# Side-chain replacements in a minibinder against tRNA-specific adenosine deaminase

The target, tRNA-specific adenosine deaminase from Pseudomonadota: MINPQDERAMRIALDQALNAQLAGEVPVGAVIMREGQVLATGYNRPITTHDPTAHAEIVAMRHAAHLLENYRLPDCELYVTLEPCAMCAMAIMHARFKRVVFGAFDPKTGAAGSVVDLFAQPQLNHHTVVQGGVLADASAQMLREFFAQRRALQRAERDAQLPVPDDPGDEPIPTGDACELPMHDEPGSS

The starting binder, 65 residues long: QSPEDAENAEIAIDMWYDEIMQEARTPEQARRIGRRFRALSPRDFALFLEFLKEEDREVYDIVTQ

Modelled complex:
């Protein structure tokens, strides 16, 4: 059964994901709810902030912890559009979140079941309740559109790239292993 | 194969291609990344190879060596 409050919160997280997308970041957004109210939001921004830890969850929880003057957030629920990675899963448990809800599963780095499941490890000192799949189709579509756009931009840049004296740059990725692969630009999504 | 498995495969393909394009600086790095993807999901990796045949044959040739 779909919980209307979870759906509402996930829509707010999806709005934050759009901010990441507009900044050229992988579109992941987060919102922290406390007593049914929005406490803090965040969006993925590691490239633009030069911070490898600036995932949507971390940005949101830093803001919430600052507002509550406490690094522990036990009465809070975290909503995030993409399955947390291992870094974020451990941060979520360290912050003592009551519950985390996520949208799309992350088959690349997901740590709530896709690659590993850190929330299911009984040896850890806190167990946050985990639920995935809330508005997963919307979250997944936003990601696919972003990656499709990034692929298209990369192809256009390769097609338009002018040769330079020491690096011809416009050659396709060669077949075979005789060539070093110069991946200079971020790929577009298609 | 369920509809959820197909959606997850599409996401995996997009994320895996993006990781190769973002992270691999040499063909050998691309092959290592591809071996990790194969280990994560051989079924999704087979679909990834079909994607590469259509969308980026040079990367296909690299990751299948």
């Amino acid at each position: 059964m779909i919980n209307p409050q979870d759906e509402r919160a996930m829509r707010i997280a999806l709005d934050q994901a759009l901010n990441a997308q507009l900044a050229g970041e992988v579109p992941v957004g987060a919102v922290i709810m406390r007593e049914g109210q929005v406490l803090a939001t965040g969006y993925n921004r590691p490239i633009t902030t030069h911070d490898p830890t600036a995932h949507a969850e971390i940005v949101a929880m830093r803001h919430a912890a600052h507002l509550l003057e406490n690094y522990r957030l036990p009465d809070c629920e975290l909503y995030v559009t993409l399955e947390p990675c291992a870094m974020c899963a451990m941060a979520i448990m360290h912050a003592r979140f009551k519950r985390v809800v996520f949208g799309a599963f992350d088959p690349k780095t997901g740590a709530a079941g896709s690659v590993v499941d850190l929330f299911a490890q009984p040896q850890l000192n806190h167990h946050t309740v985990v639920q995935g799949g809330v508005l997963a189709d919307a979250s997944a579509q936003m990601l696919r559109e972003f990656f499709a756009q990034r692929r298209a931009l990369q192809r256009a840049e390769r097609d338009a790239q002018l040769p330079v004296p020491d690096d011809p740059g416009d050659e396709p990725i060669p077949t075979g292993d005789a060539c070093e692969l110069p991946m200079h630009d971020e790929p577009g999504s298609s | 194969q369920s509809p959820e498995d197909a959606e997850n495969a599409e996401i995996a393909i997009d994320m895996w291609y993006d990781e190769i394009m973002q992270e691999a600086r040499t063909p050998e790095q691309a092959r290592r990344i591809g071996r990790r993807f194969r280990a994560l999901s051989p079924r999704d990796f087979a679909l990834f190879l079909e994607f590469l045949k259509e969308e980026d044959r040079e990367v296909y040739d690299i990751v299948t060596q």

The site on the target combines a helical stretch, from Ala136 to Arg158, with loop residues including Leu82, Pro107, Lys108 and Val115. The starting binder meets it mainly through its first helix. All structures and binding outcomes here are computed predictions, and none comes from an assay.

## Candidate 1

Problem: How does Asp56Asn rate as a modification to binding?

Solution: Beneficial, the prediction says. Binder residue 56 lies in a loop and only grazes target Arg158 before and after. The binder shifts, however: its Tyr17 gains a hydrogen bond to target Arg158, and its Glu55 settles against target Arg151 and forms a salt bridge with Arg155. The benefit therefore seems indirect. This becomes the running best.

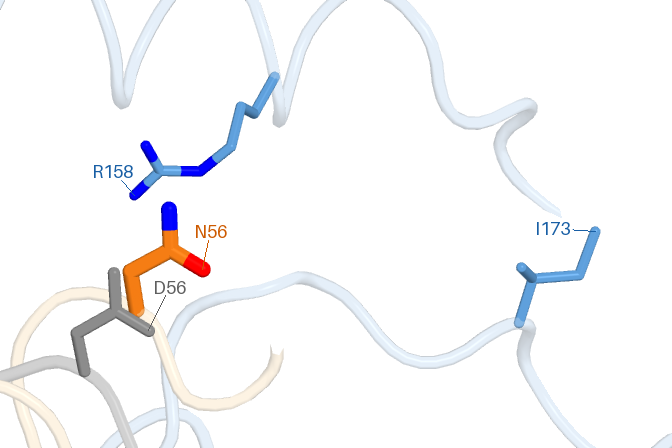
Asp56Asn near target Arg158 and Ile173, with the old side chain gray, the new one orange and target residues blue. These views use one predicted model apiece and draw its polar contacts as dashes; the text goes by what most predictions agree on, which may be fewer bonds.

## Candidate 2

Problem: How do Tyr17Phe, Phe51Tyr and Glu55His together alter the interaction?

Solution: The predicted interaction is greatly diminished. In the running best, all three binder residues lie against target Arg151, Tyr17 hydrogen-bonds to Arg158, and Glu55 pairs with Arg155 and Arg158. The candidate cannot be placed reliably. Losing the Tyr17 hydroxyl or the Glu55 charge may matter, but their effects are not separated.

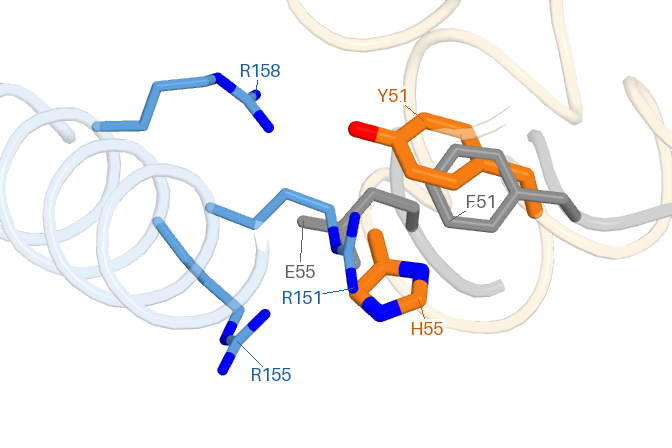
Glu55His and Phe51Tyr beside target Arg151, Arg155 and Arg158.

## Candidate 3

Problem: What is the verdict on Asp18Glu: tighter, looser or the same binding?

Solution: Looser, as modelled. This first-helix acid keeps its contact with target Phe147 and its salt bridge to Arg150, and even adds a hydrogen bond to Gln154. The pose moves, though, suggesting that the longer side chain fits at some cost.

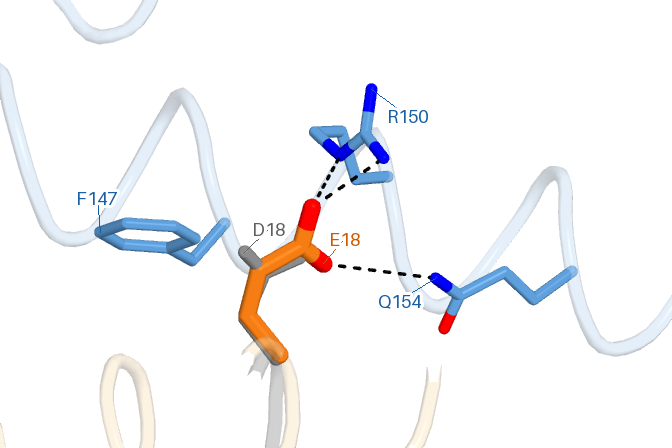
Asp18Glu with target Phe147, Arg150 and Gln154.

## Candidate 4

Problem: Would Asp14Asn disrupt binding?

Solution: No, predicted binding looks undisturbed. This first-helix position still rests on target Phe147, while its salt bridge to Arg151 becomes a hydrogen bond. Binder Glu55 gains a salt bridge to that arginine, which may compensate. The running best keeps Asp14.

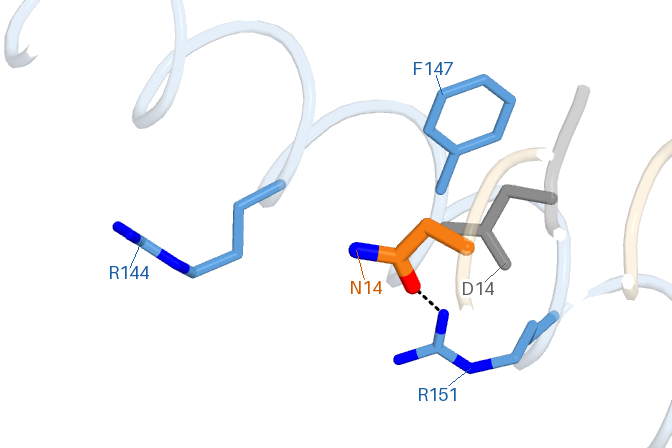
Asp14Asn with target Arg144, Phe147 and Arg151.

## Candidate 5

Problem: Is Tyr17Ser positive, negative or null for affinity?

Solution: Strongly negative, by prediction. On the binder's first helix, Tyr17 lies against target Arg151 and hydrogen-bonds to Arg158. Serine is probably too short for either role, and no dependable pose emerges.

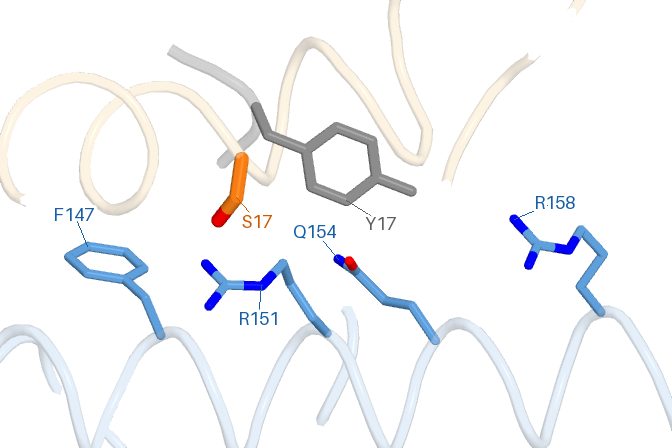
Tyr17Ser among target Phe147, Arg151, Gln154 and Arg158.

## Candidate 6

Problem: Would one anticipate Glu19Trp binding less well than the running best?

Solution: No, comparable binding is expected. Binder Glu19, on the first helix, forms a salt bridge with target Lys108. Tryptophan gives that up but stays against the lysine, so the charge pair appears dispensable. Glu19 is retained.

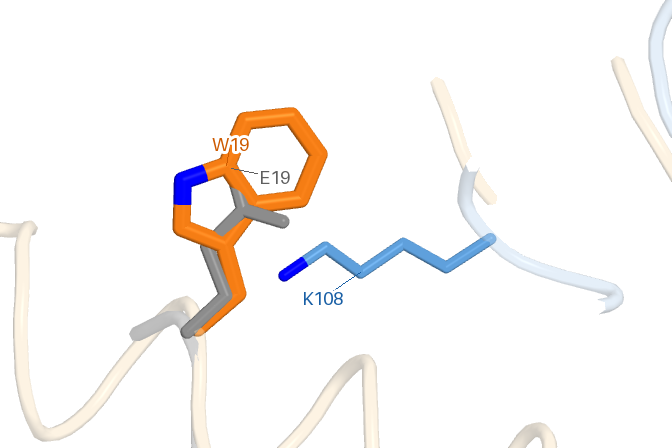
Glu19Trp beside target Lys108.

## Candidate 7

Problem: How does Asp18Arg rate as a modification to binding?

Solution: Very harmful, according to the prediction. Binder Asp18 pairs with target Arg150, and arginine would put a positive charge beside that positive partner. Repulsion and extra bulk plausibly explain why no convincing pose is found.

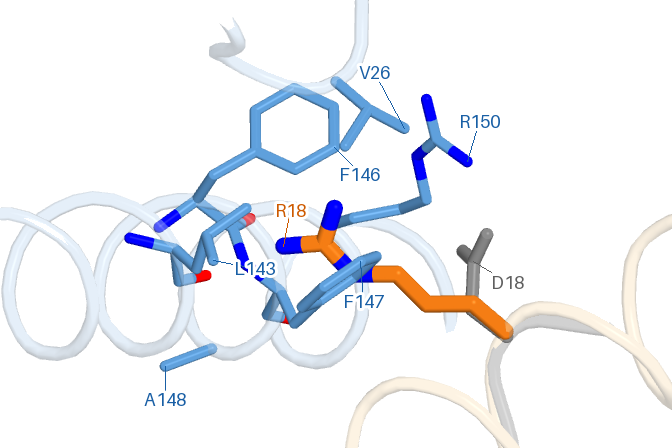
Asp18Arg near target Phe146, Phe147 and Arg150.

## Candidate 8

Problem: How does Glu19Leu alter the interaction?

Solution: The computed interaction is sharply diminished. Leucine still touches target Lys108 without the salt bridge, but tryptophan loses that bridge harmlessly. Binder Met15 even gains contact with target Leu143, and binder Trp16 a hydrogen bond to the backbone of target Pro107. The contacts do not explain this result.

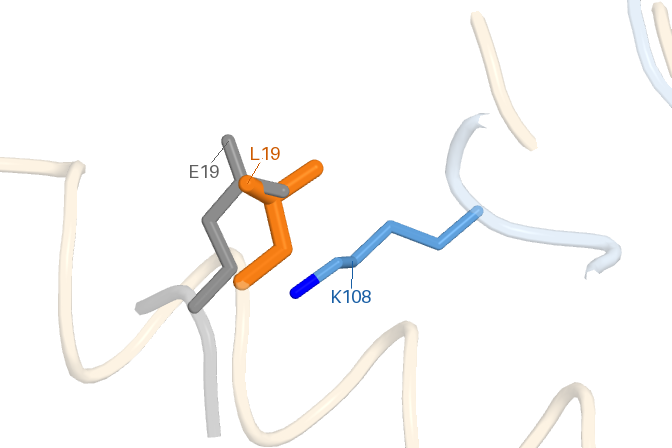
Glu19Leu beside target Lys108.

## Candidate 9

Problem: Does Tyr17Trp give tighter, looser or the same binding?

Solution: Much looser, as predicted. The candidate has no trustworthy placement. Tryptophan is aromatic, but larger than tyrosine and without its hydroxyl, so it probably cannot reproduce the fit against target Arg151 and Arg158.

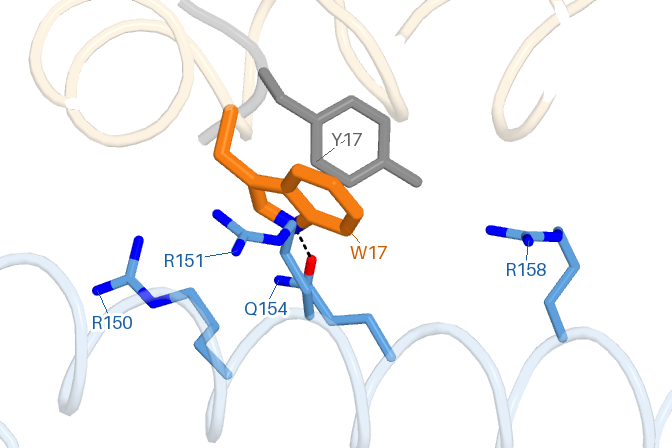
Tyr17Trp among target Arg150, Arg151, Gln154 and Arg158.

## Candidate 10

Problem: Would Ala12Met disrupt binding?

Solution: No, modelled binding is about the same. Either side chain reaches from the first helix to target Pro107. Elsewhere, binder Glu55 gains a salt bridge to target Arg151 while binder Met15 leaves target Leu82, perhaps an even trade. Ala12 stays.

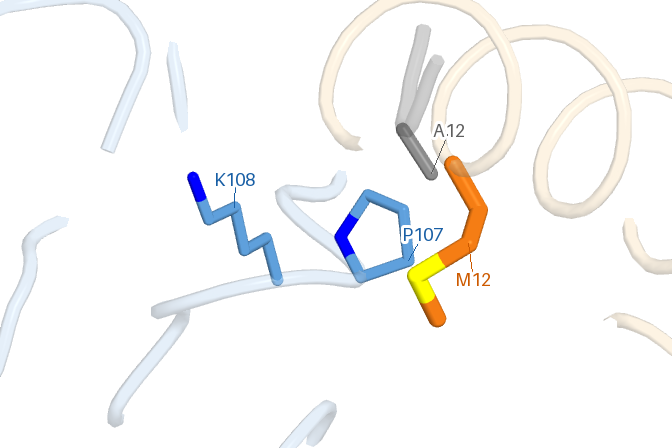
Ala12Met with target Pro107 and Lys108.

## Candidate 11

Problem: Is Glu7Met positive, negative or null for affinity?

Solution: Strongly positive, as computed. Binder Glu7, on the first helix, touches target Ala140 but sits near the like charge of Asp137. Methionine lies against Ala136, Asp137 and Ala140, probably relieving repulsion while covering the small nonpolar alanines. As the pose adjusts, binder Ile11 reaches target Leu143 and binder Asp14 pairs with target Arg144. This becomes the running best.

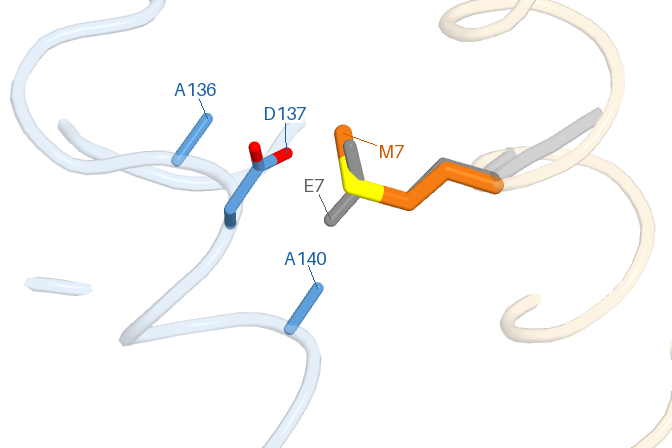
Glu7Met with target Ala136, Asp137 and Ala140.

## Candidate 12

Problem: Would one anticipate weaker binding from Met7Arg, Met21Gln and Leu40Val together?

Solution: Yes, weaker binding is expected. Binder Arg7 adds a salt bridge to target Asp137, and binder residue 21 still meets target Gln154. On the second helix, Val40 loses leucine's contact with target Val115 and only brushes Pro107. The binder shifts, its Ile11 leaving target Leu143 and Arg144 and its Asp14 losing the bridge to Arg144. No single replacement can be blamed, but a new salt bridge evidently guarantees nothing.

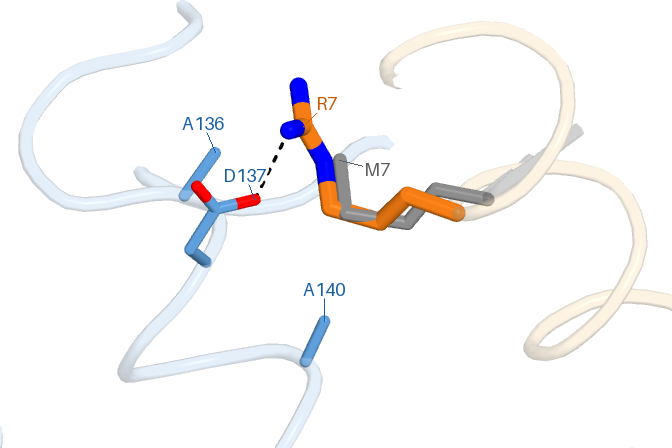
Met7Arg with target Ala136, Asp137 and Ala140.

## Candidate 13

Problem: How do Asp14Asn, Ala30Ile and Arg32Ala rate as a joint modification?

Solution: Beneficial, as modelled. Binder Asn14 trades salt bridges with target Arg144 and Arg151 for a hydrogen bond to Arg151, which binder Glu55 now pairs with. In the shifted pose, binder Ile11 loses target Leu143 and Arg144. On the second helix, neither Ile30 nor Ala32 makes lasting contact with the target. Asp14Asn alone is neutral in an earlier background, so the source of the gain is unclear. All three enter the running best.

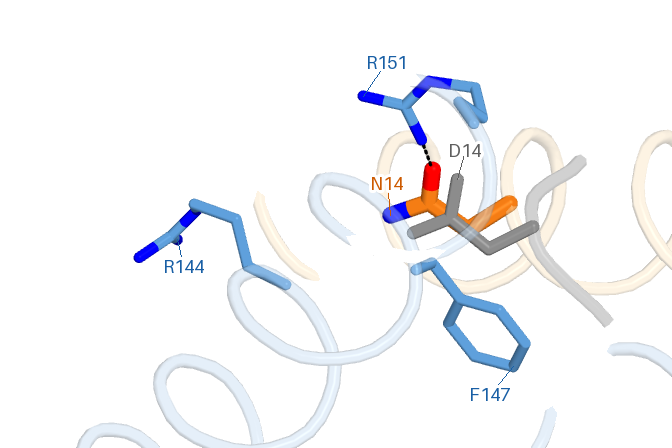
Asp14Asn beside target Arg144, Phe147 and Arg151.

## Candidate 14

Problem: How do Ile11Tyr, Gln22Met and Asn56Glu together alter the interaction?

Solution: The predicted interaction is greatly diminished, and no reliable pose remains. In the running best, binder Ile11 sits against target Pro107 and Ala140, binder Gln22 meets target Arg150, and binder Asn56 skims target Arg158. Crowding by tyrosine is one possible cause, but the other replacements may contribute.

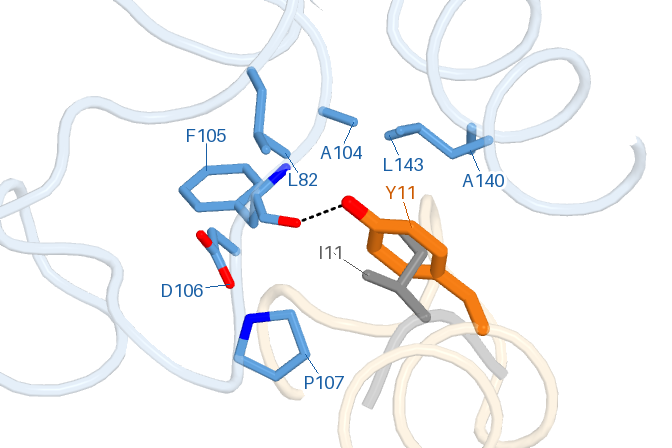
Ile11Tyr among target Leu82, Pro107, Ala140 and Leu143.

## Candidate 15

Problem: What is the verdict on Ile11Trp: tighter, looser or the same binding?

Solution: Far looser, by prediction. Tryptophan keeps target Pro107, leaves Ala140, reaches Leu82 and Leu143, and hydrogen-bonds to the Phe105 backbone. Meanwhile the binder moves: its Met7 loses target Ala136 and Ala140, and its Met15 loses target Leu82. The large ring seems to win contacts at the expense of its first-helix neighbors.

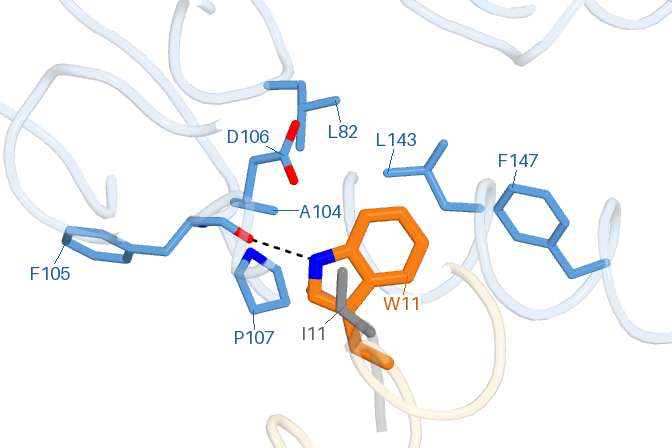
Ile11Trp among target Leu82, Phe105, Pro107 and Leu143.

## Candidate 16

Problem: Would Glu55Lys disrupt binding?

Solution: Yes, severe disruption is predicted. Glu55, on the binder's third helix, forms salt bridges with target Arg151 and Arg155. Lysine presumably turns attraction into repulsion, and the candidate cannot be positioned with confidence.

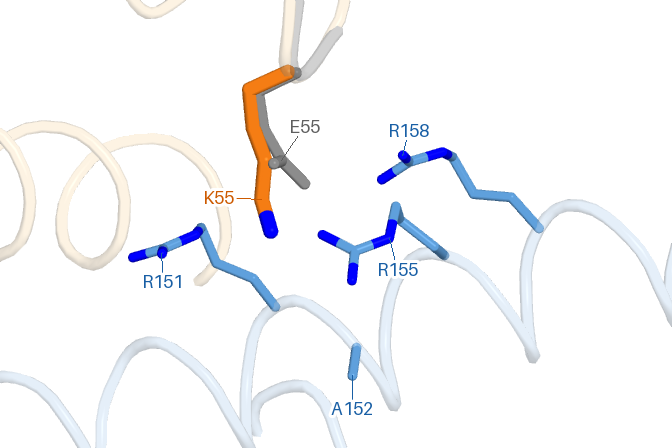
Glu55Lys near target Arg151, Arg155 and Arg158.

## Candidate 17

Problem: Is Trp16Tyr positive, negative or null for affinity?

Solution: Roughly null, as computed. Either ring on the first helix rests against target Lys108, suggesting that the smaller one suffices, although binder Glu19 loses its packing against that lysine. Trp16 stays.

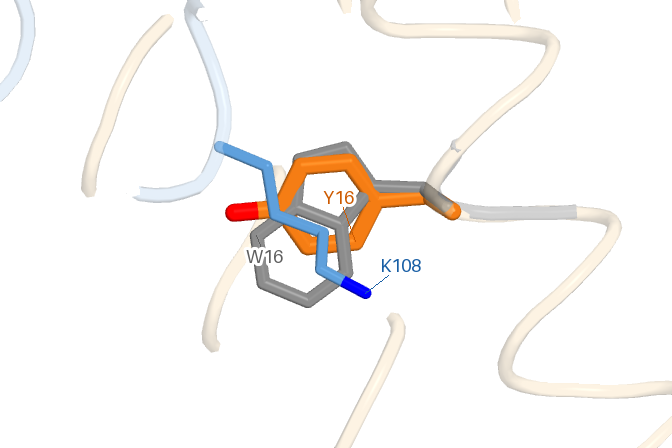
Trp16Tyr beside target Lys108.

## The overall best and what the target wants

Candidate 13 is the overall best, carrying Glu7Met, Asp14Asn, Ala30Ile, Arg32Ala and Asp56Asn. It is predicted to bind far better than the start, through a confidently modelled interface.

Its sequence: QSPEDAMNAEIAINMWYDEIMQEARTPEQIRAIGRRFRALSPRDFALFLEFLKEENREVYDIVTQ

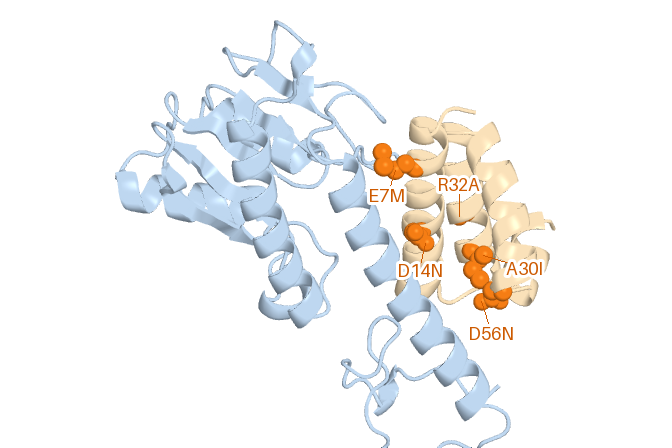
The final complex, with the target pale blue, the binder pale orange and side chains that differ from the start as orange spheres.

The predictions favor a first helix with nonpolar side chains toward its start: Met7 over target Ala136 and Ala140, Ile11 against target Pro107, and Met15 against target Leu82 and Phe147. Along the target's arginine-rich stretch, they favor a short acid at binder position 18 for Arg150, tyrosine at 17 against Arg151, and glutamate at 55 for Arg151 and Arg155.

Binder positions 12, 14 and 16 tolerate the alternatives tried, while 19 accepts glutamate or tryptophan but not leucine. The predictions argue against an acid at 7 beside target Asp137, positive charges at 18 or 55, a longer acid at 18, serine or tryptophan at 17, and a bulky ring at 11.